# Mutations in a minibinder designed against Activator of Hsp90 ATPase homolog 1-like protein

The target was the Activator of Hsp90 ATPase homolog 1-like protein from Actinomycetes, possibly a single domain of it.

Target sequence: MNVLRFVVVAVESGAKALVPAIDGQSLIELVAVFEAQRGYEPSGGYAGIIPAHFNFGDLRLYYEAREERQWPSPHHAWLLGCDCGEVGCWPLTARIAITATEVTWSDFGQEHRPDWDFQGFGPFAFEREQYATAVSSAVEALG

Starting binder sequence: MSEEAKRIFRKIERILLKGPGDPQAVARALLREGEKLPPEDRAPLEPFLERLRELRRRGGSDEEYVEVFEEMKPVAERIVDEIERQ

The predicted pose of the binder on its target:
């Protein structure tokens, strides 16, 4: 089982970005390394999503892919966005699957590079209670 | 040019070099960053920023946005090259 935590990062405007960390490693770094190893150009260029800049709805629902208007699509989430501050500019997408006991992030993709193959990146599987605690802590840190 | 303006130009160049993800998101980012620049520093980019504003007002096509980005890119690259030489 992987362990999820969110690192909350202040950006220039005073808004806060949410960066997932998996087993203590930033998702930003994990995906940039993966993309570079595949020779994908440009590699990286991600930052955490910024709820002040885009309405993801209730983040507790969003990270379970249960928002009424789930972005980018049913069963999926933008887990990272562009380091420019506009999530839709350069989003990292993943499928979120939930069972009684675990949450899985899988089927990763770069929305604007559909031919980039992310097989081998993840999947990541989290215990459901640890996952929910991590999301709640992130929401509380946003204030 | 201030250190903050240099950082803004580097960010503008990076946004343009990624290519045209969602053109409207790219345009919003370019306008937001460009408006932070003092007018004298912004001047070389101002024609492109105004074209982006016009496209947003009338609902320009993705292709129209991409045309602006491609014309803006070499200007931004030259500015950043000059910054890096100083």
């Amino acid at each position: 089982m992987n362990v999820l935590r969110f690192v909350v990062v202040a950006v220039e405007s005073g808004a806060k970005a949410l960066v997932p960390a998996i087993d203590g490693q930033s998702l930003i770094e994990l995906v940039a390394v993966f993309e570079a190893q595949r020779g994908y150009e440009p590699s990286g260029g991600y930052a955490g999503i910024i709820p002040a800049h885009f309405n993801f709805g209730d983040l507790r629902l969003y990270y379970e892919a249960r928002e009424e208007r789930q972005w980018p699509s049913p069963h999926h989430a933008w887990l990272l966005g562009c380091d420019c501050g506009e999530v839709g500019c350069w989003p990292l997408t993943a499928r979120i699957a939930i069972t009684a006991t675990e949450v899985t992030w899988s089927d990763f993709g770069q929305e604007h590079r559909p031919d980039w193959d992310f097989q081998g990146f993840g999947p990541f599987a989290f215990e459901r209670e640890q996952y929910a605690t991590a999301v709640s802590s992130a929401v509380e840190a946003l204030g | 040019m201030s250190e903050e303006a240099k950082r803004i130009f580097r960010k503008i160049e990076r946004i343009l070099l990624k290519g045209p993800g969602d053109p409207q998101a790219v345009a919003r980012a370019l306008l937001r960053e460009g408006e932070k620049l003092p007018p004298e520093d912004r001047a070389p980019l101002e024609p492109f920023l105004e074209r982006l504003r016009e496209l947003r007002r009338r609902g320009g096509s993705d292709e129209e946005y991409v045309e602006v980005f491609e014309e803006m890119k070499p200007v931004a690259e030259r500015i950043v090259d000059e910054i890096e030489r100083q």

All structures and effects on binding described here came from computation, not from experiment.

## Binder helices 1 and 2 and their connecting loop

Design 1, p.Lys11Arg/p.Gly21Pro, was computed to be unfavorable relative to the starting binder, which remained the incumbent (the best design so far). Arginine kept the positive charge on helix 1, whereas proline restricted a loop backbone that glycine had left flexible. Neither sequence could be placed reliably on the target, so contacts offered no explanation.

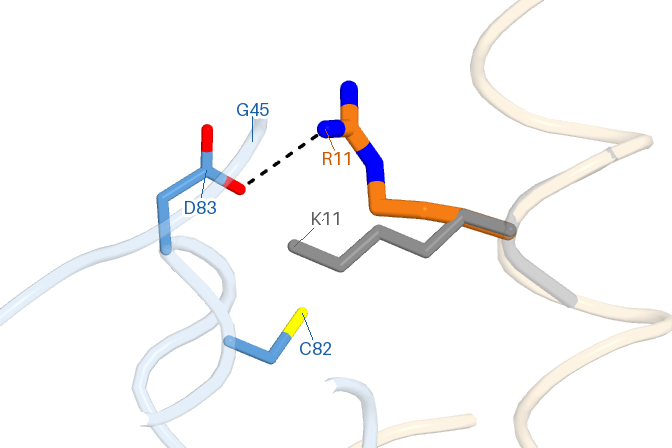
The p.Lys11Arg site with target Gly45, Cys82 and Asp83, the old binder overlaid on the new pose, showing the old side chain in gray, the new one in orange and target residues in blue. Throughout, dashed lines are the polar contacts of just the one model drawn; the text counts only contacts that most of the models share.

For design 2, p.Lys18Glu/p.Gly21Ile, the computed effect was unfavorable. It reversed a charge at the end of helix 1 and put a branched side chain in the loop, with the binding mode still uncertain. Both replacements of binder Gly21 may have strained the turn, although neither was tested alone.

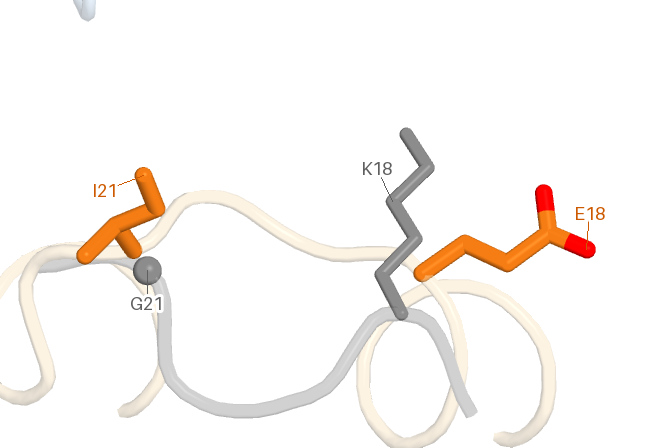
The p.Lys18Glu/p.Gly21Ile sites in overlay, with no target residue near enough to draw.

Design 3 carried p.Ala29Glu/p.Lys36Leu and was computed to be unfavorable. Adding a carboxylate and removing a lysine both shifted helix 2 toward negative charge. Without a dependable model of the complex, the two mutations could not be tied to particular contacts.

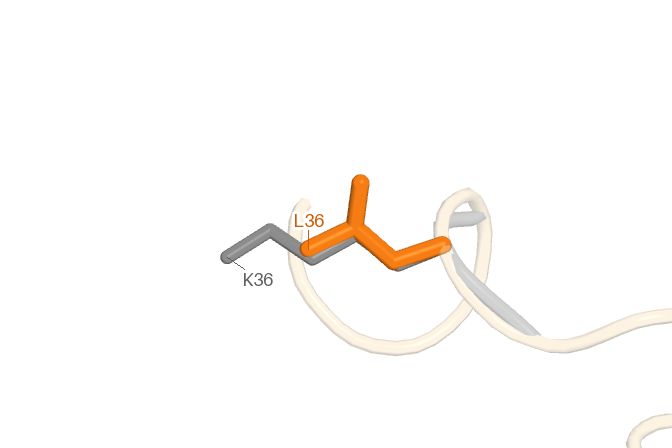
An overlay at p.Lys36Leu, with no target residue in drawing range.

The pair p.Gly34Ala/p.Glu35Ala, in design 4, was computed to be unfavorable. Alanine generally supports a helix better than glycine does, but any such benefit to helix 2 yielded no net gain when the neighboring glutamate was also removed. The binder's placement stayed unresolved.

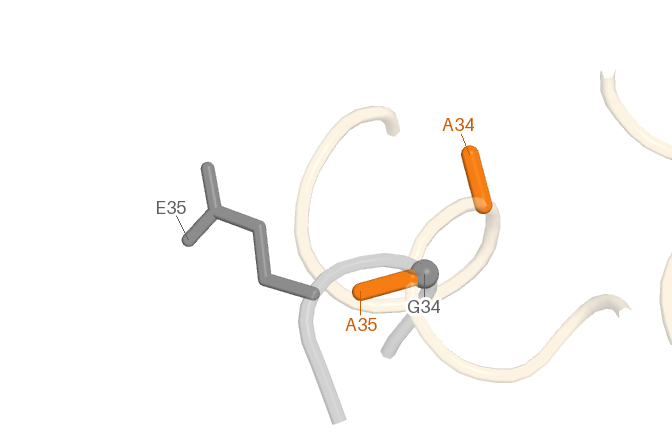
The p.Gly34Ala/p.Glu35Ala sites, with no target residue close enough to show.

In design 5, p.Lys11Arg/p.Ala29Arg had an unfavorable computed effect. The helix 1 exchange was conservative, while helix 2 received a long, charged side chain in place of a methyl group. No trustworthy contacts were available to distinguish their effects.

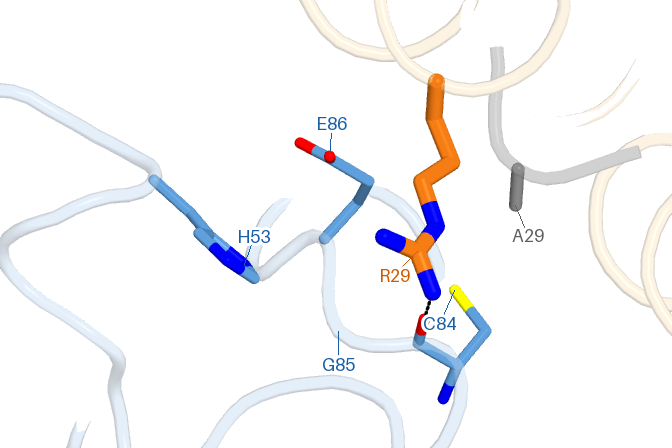
The p.Ala29Arg site with target His53, Cys84, Gly85 and Glu86.

Design 6, p.Arg14Ser/p.Arg28Lys, was computed to be unfavorable. Serine removed a positive charge from helix 1. Lysine preserved the charge on helix 2 but lacked arginine's broad hydrogen-bonding group. The complex was too uncertain to show which loss mattered.

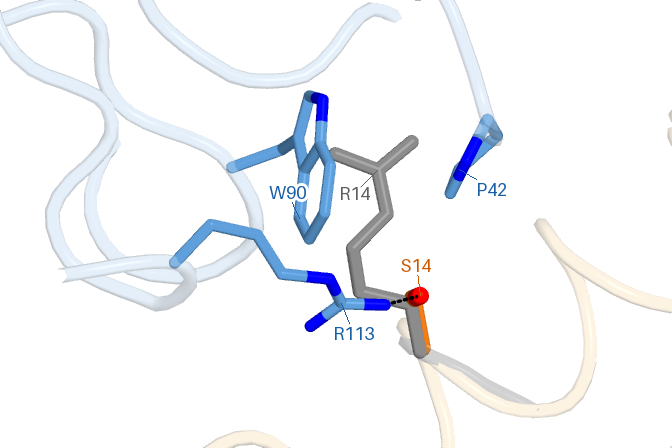
An overlay at p.Arg14Ser, with target Pro42, Trp90 and Arg113.

With p.Ile15Val/p.Ala29Val, design 7 was computed to be unfavorable. It shortened a hydrophobic side chain on helix 1 and enlarged one on helix 2, where valine's branching also suited a helix less well than alanine. This redistribution of bulk produced no well-defined binding mode.

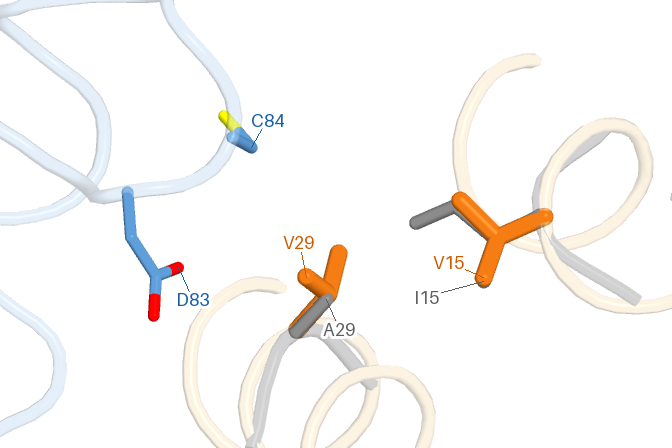
An overlay at p.Ile15Val/p.Ala29Val, with target Asp83 and Cys84.

The computed outcome of design 8, p.Asp22Leu/p.Ala25Lys, was unfavorable. An aspartate just ahead of a helix often caps its first turn, which leucine cannot do, and lysine added bulk near the start of helix 2. Either could have contributed, but there were no reliable contacts to judge by.

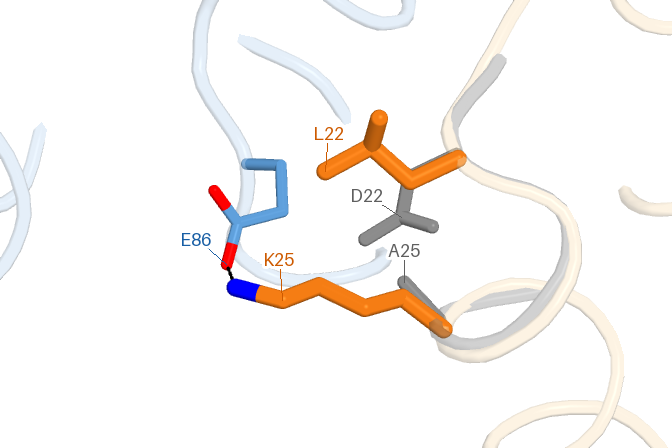
An overlay at p.Asp22Leu/p.Ala25Lys, with target Glu86.

Design 9 combined p.Asp22Glu/p.Arg32Ala and was computed to be unfavorable. The loop kept its negative charge on a longer side chain, while helix 2 lost a positively charged one. How the binder sat on the target remained unclear.

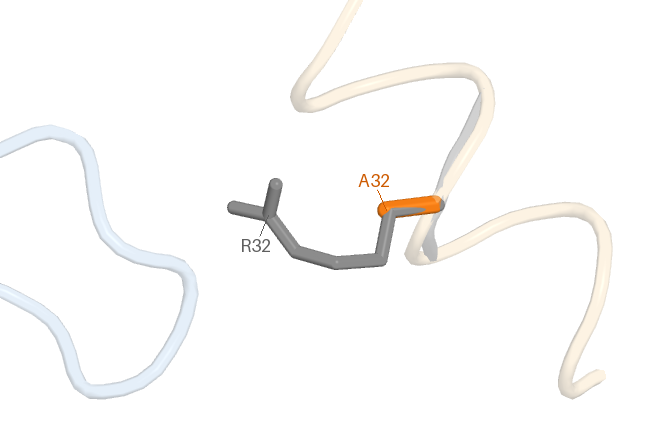
An overlay at p.Arg32Ala, with no target residue near enough to include.

Design 10, p.Lys11Ser/p.Lys36Thr, was computed to be unfavorable. Each helix exchanged a lysine for a short polar residue, reducing both positive charge and helical tendency. The uncertain models did not reveal whether either property was responsible.

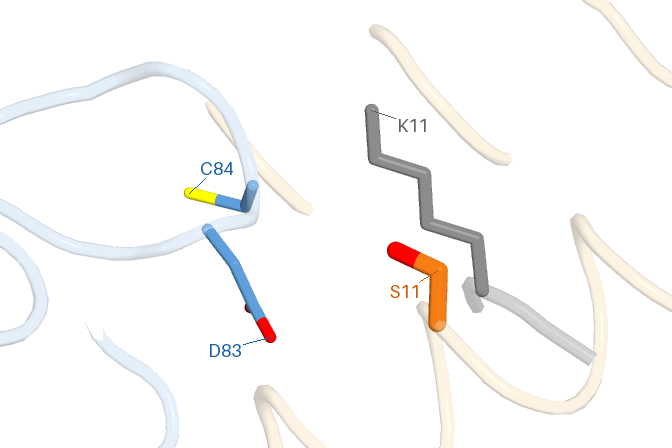
The p.Lys11Ser site with target Asp83 and Cys84.

## Binder helix 2 around position 28

For p.Ile15Leu/p.Arg28Gly, design 11, the computed effect was unfavorable. Leucine altered the shape of the helix 1 side chain without changing its size. Glycine removed a charge and may have loosened helix 2, although no credible pose was available for interpreting either mutation.

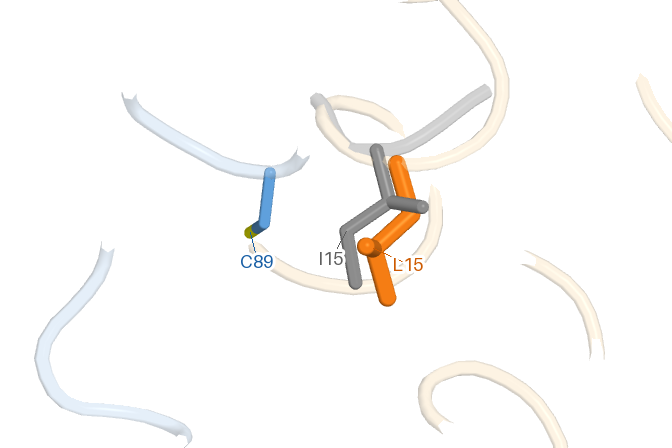
An overlay at p.Ile15Leu, with target Cys89.

Design 12 carried only p.Arg28Gln, which was computed to be unfavorable. Glutamine can form hydrogen bonds but is shorter than arginine and neutral. Although the complex was still poorly defined, this isolated mutation suggested that polarity alone was insufficient at binder position 28.

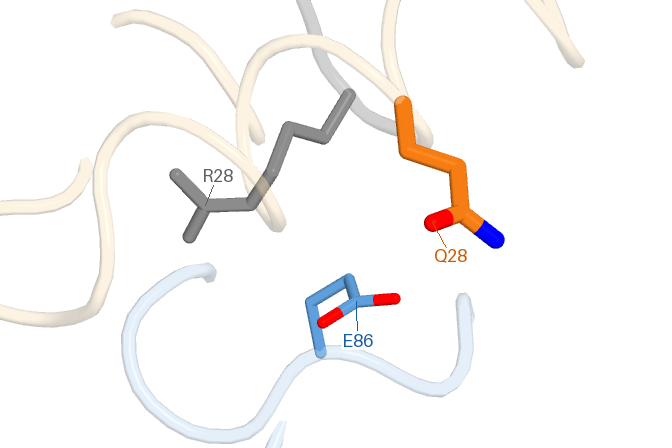
The p.Arg28Gln site with target Glu86.

The single mutation p.Arg28Phe, design 13, was computed to be unfavorable too, again without a settled pose. Aromatic bulk did not substitute for arginine. A preference for arginine's combination of reach, charge and hydrogen-bonding geometry would fit all the replacements tried here, though lysine and glycine had been accompanied by other mutations.

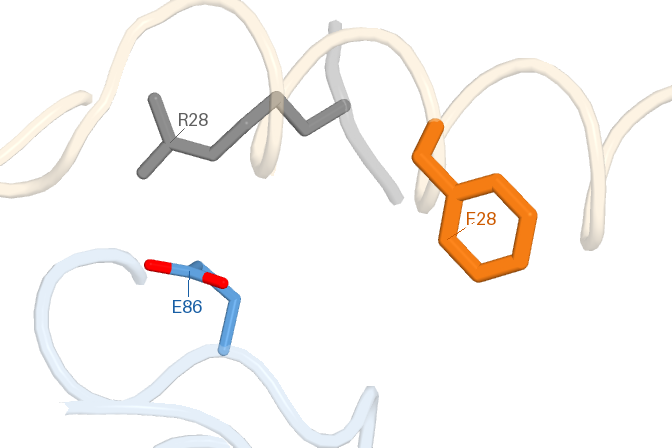
The p.Arg28Phe site with target Glu86.

## Binder helix 4 and the face toward target Cys84

Design 14, p.Pro74Ala, was computed to be favorable and became the incumbent. The binder could now be placed on the target with confidence, yet its new Ala74 made no persistent contact there. Proline lacks the backbone amide hydrogen used in helical hydrogen bonding, so alanine plausibly regularized helix 4 and helped the fold present its binding face.

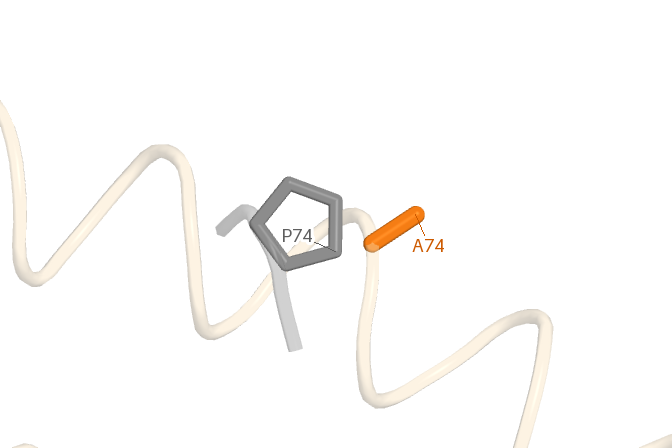
The p.Pro74Ala site, with no target residue within drawing distance.

Added to that incumbent, p.Lys11Phe (design 15) was computed to be strongly unfavorable. Binder Lys11 had only grazed target Asp83 and Cys84, but with phenylalanine the defined binding mode disappeared. A rigid, nonpolar ring may have fitted poorly beside this acidic target loop, where a flexible, positive side chain had been accommodated.

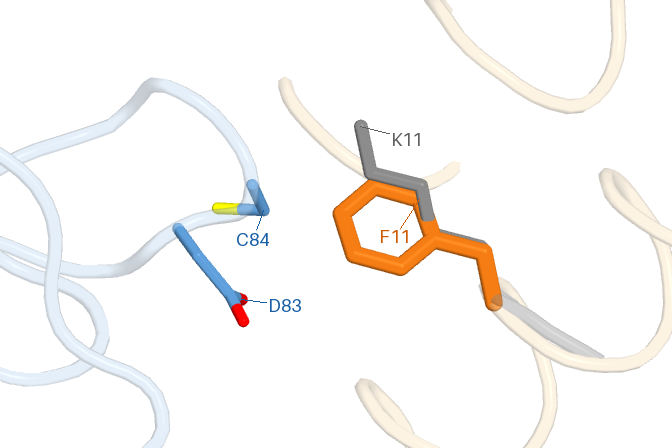
The p.Lys11Phe variant laid onto the earlier pose, with target Asp83 and Cys84.

Design 16, p.Ala29Pro/p.Arg32Ala, had a strongly unfavorable computed effect. In the incumbent, binder Ala29 rested against target Cys84, while binder Arg32 hydrogen-bonded to that cysteine's backbone and lay against target Glu86, forming a salt bridge. The variant could no longer be positioned reliably. Proline probably distorted helix 2, and alanine could not supply arginine's polar interactions, but their shares of the loss were not separable.

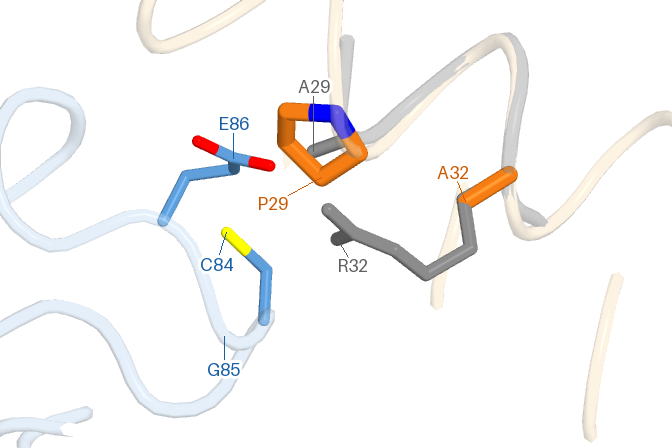
The p.Ala29Pro/p.Arg32Ala variant laid onto the earlier pose, with target Cys84, Gly85 and Glu86.

## The interface rim and the helices behind it

Design 17, p.Leu17Ala/p.Ala27Leu, was computed to be favorable, and both mutations were carried forward with p.Pro74Ala. Binder Leu17 had brushed target Arg113; alanine kept that light contact and also skimmed target Pro42. Binder position 27 had no consistent target contact before or after, and binder Val26 lost its packing against target Cys89. These contacts did not explain the gain, which may have arisen from altered packing within the binder.

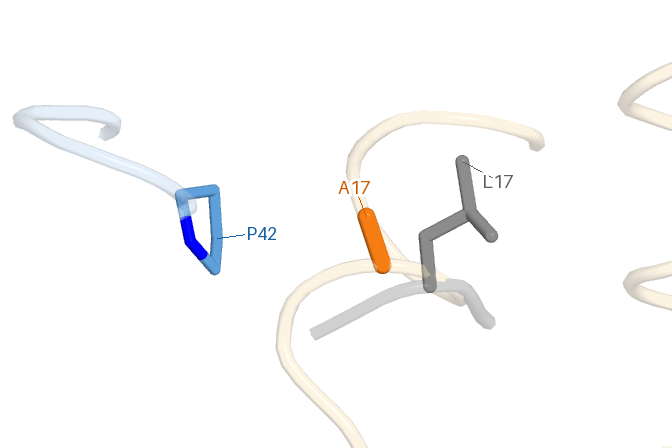
The p.Leu17Ala site with target Pro42.

In design 18, p.Lys11Arg/p.Tyr65Phe was computed to be favorable, giving a new incumbent. Binder Lys11 had by then been packed against target Cys84, whereas arginine held no stable contact. Binder position 65, on helix 4, lost a hydroxyl group and engaged the target in neither form, so the contacts left the improvement unexplained. Because p.Lys11Arg had also appeared in unfavorable designs 1 and 5, with other partners and on the starting sequence, its own contribution remained unknown.

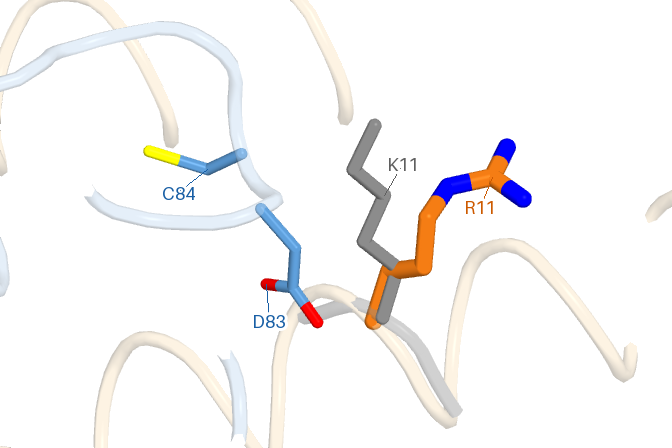
The p.Lys11Arg site with target Asp83 and Cys84.

Design 19 added p.Met72Phe/p.Asp81Glu and was computed to be strongly favorable, replacing the incumbent. Neither of these binder helix 4 positions made sustained contact with the target before or after mutation, but binder Val26 regained its packing against target Cys89. Phenylalanine might have filled the binder's interior more firmly, and glutamate generally suits helices better than aspartate. An indirect effect on the binding face was therefore plausible, though neither mutation could be credited individually.

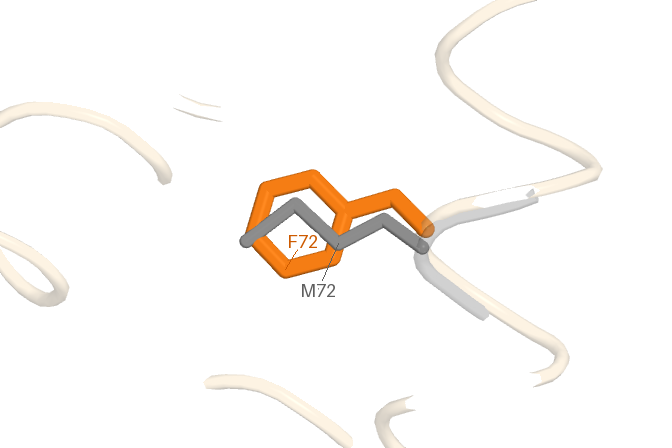
The p.Met72Phe site, with no target residue close enough to appear.

## The interface as a whole

Design 19 was the best overall. It carried p.Lys11Arg/p.Leu17Ala/p.Ala27Leu/p.Tyr65Phe/p.Met72Phe/p.Pro74Ala/p.Asp81Glu, had a confidently predicted interface, and was computed to be far more favorable than the starting binder.

Final binder sequence: MSEEAKRIFRRIERILAKGPGDPQAVLRALLREGEKLPPEDRAPLEPFLERLRELRRRGGSDEEFVEVFEEFKAVAERIVEEIERQ

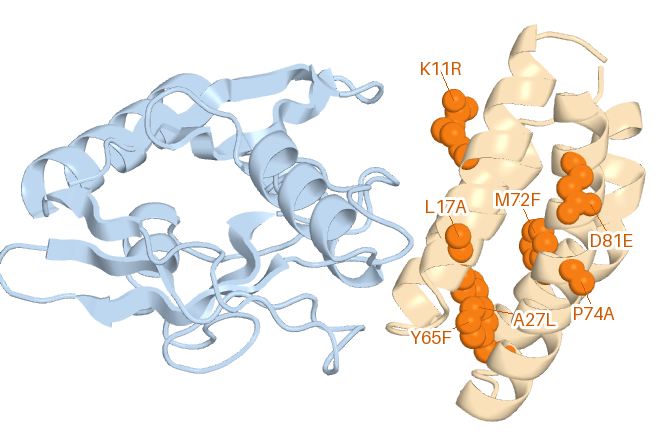
The whole final complex, with the target in pale blue, the binder in pale orange and side chains that differ from the start as orange spheres.

The modelled interface rested on binder residues that had all been present from the start, and it centered on the target stretch from Cys82 to Trp90. Binder Ile15 and Ala29 lay against target Cys84. Nearby, binder Asp22 and Ala25 met target Gly88, while binder Ala25 and Val26 covered target Cys89. The predictions thus favored aliphatic side chains at binder positions 15 and 26, aspartate at 22, and alanines at 25 and 29, whose small size probably let helix 2 approach closely. These preferences were inferred from the final model and from paired mutations, and Val26 was never varied.

Around this patch, the predictions favored long, positive side chains opposite the target's acidic residues. Binder Lys18 formed a salt bridge with target Asp83, hydrogen-bonded to the backbone of target Gly45, and nestled against target Gly45, Cys82 and Trp90, while its own backbone hydrogen-bonded to target Arg113. Binder Arg28 and Arg32 both packed against target Glu86 and paired with its charge, and binder Lys36 formed a salt bridge with target Glu12. Every design that replaced one of these basic residues was computed to be unfavorable, although only Arg28 was tested in isolation.

The predictions argued against phenylalanine at binder position 11, glutamine or phenylalanine at 28 and proline at 74, and, less directly, against larger residues or proline at 29 and the loss of Gly21. They favored keeping the compact nonpolar patch and its flanking lysines and arginines intact, supported from outside the interface by alanine at 74 and by the combination of phenylalanine at 72 with glutamate at 81.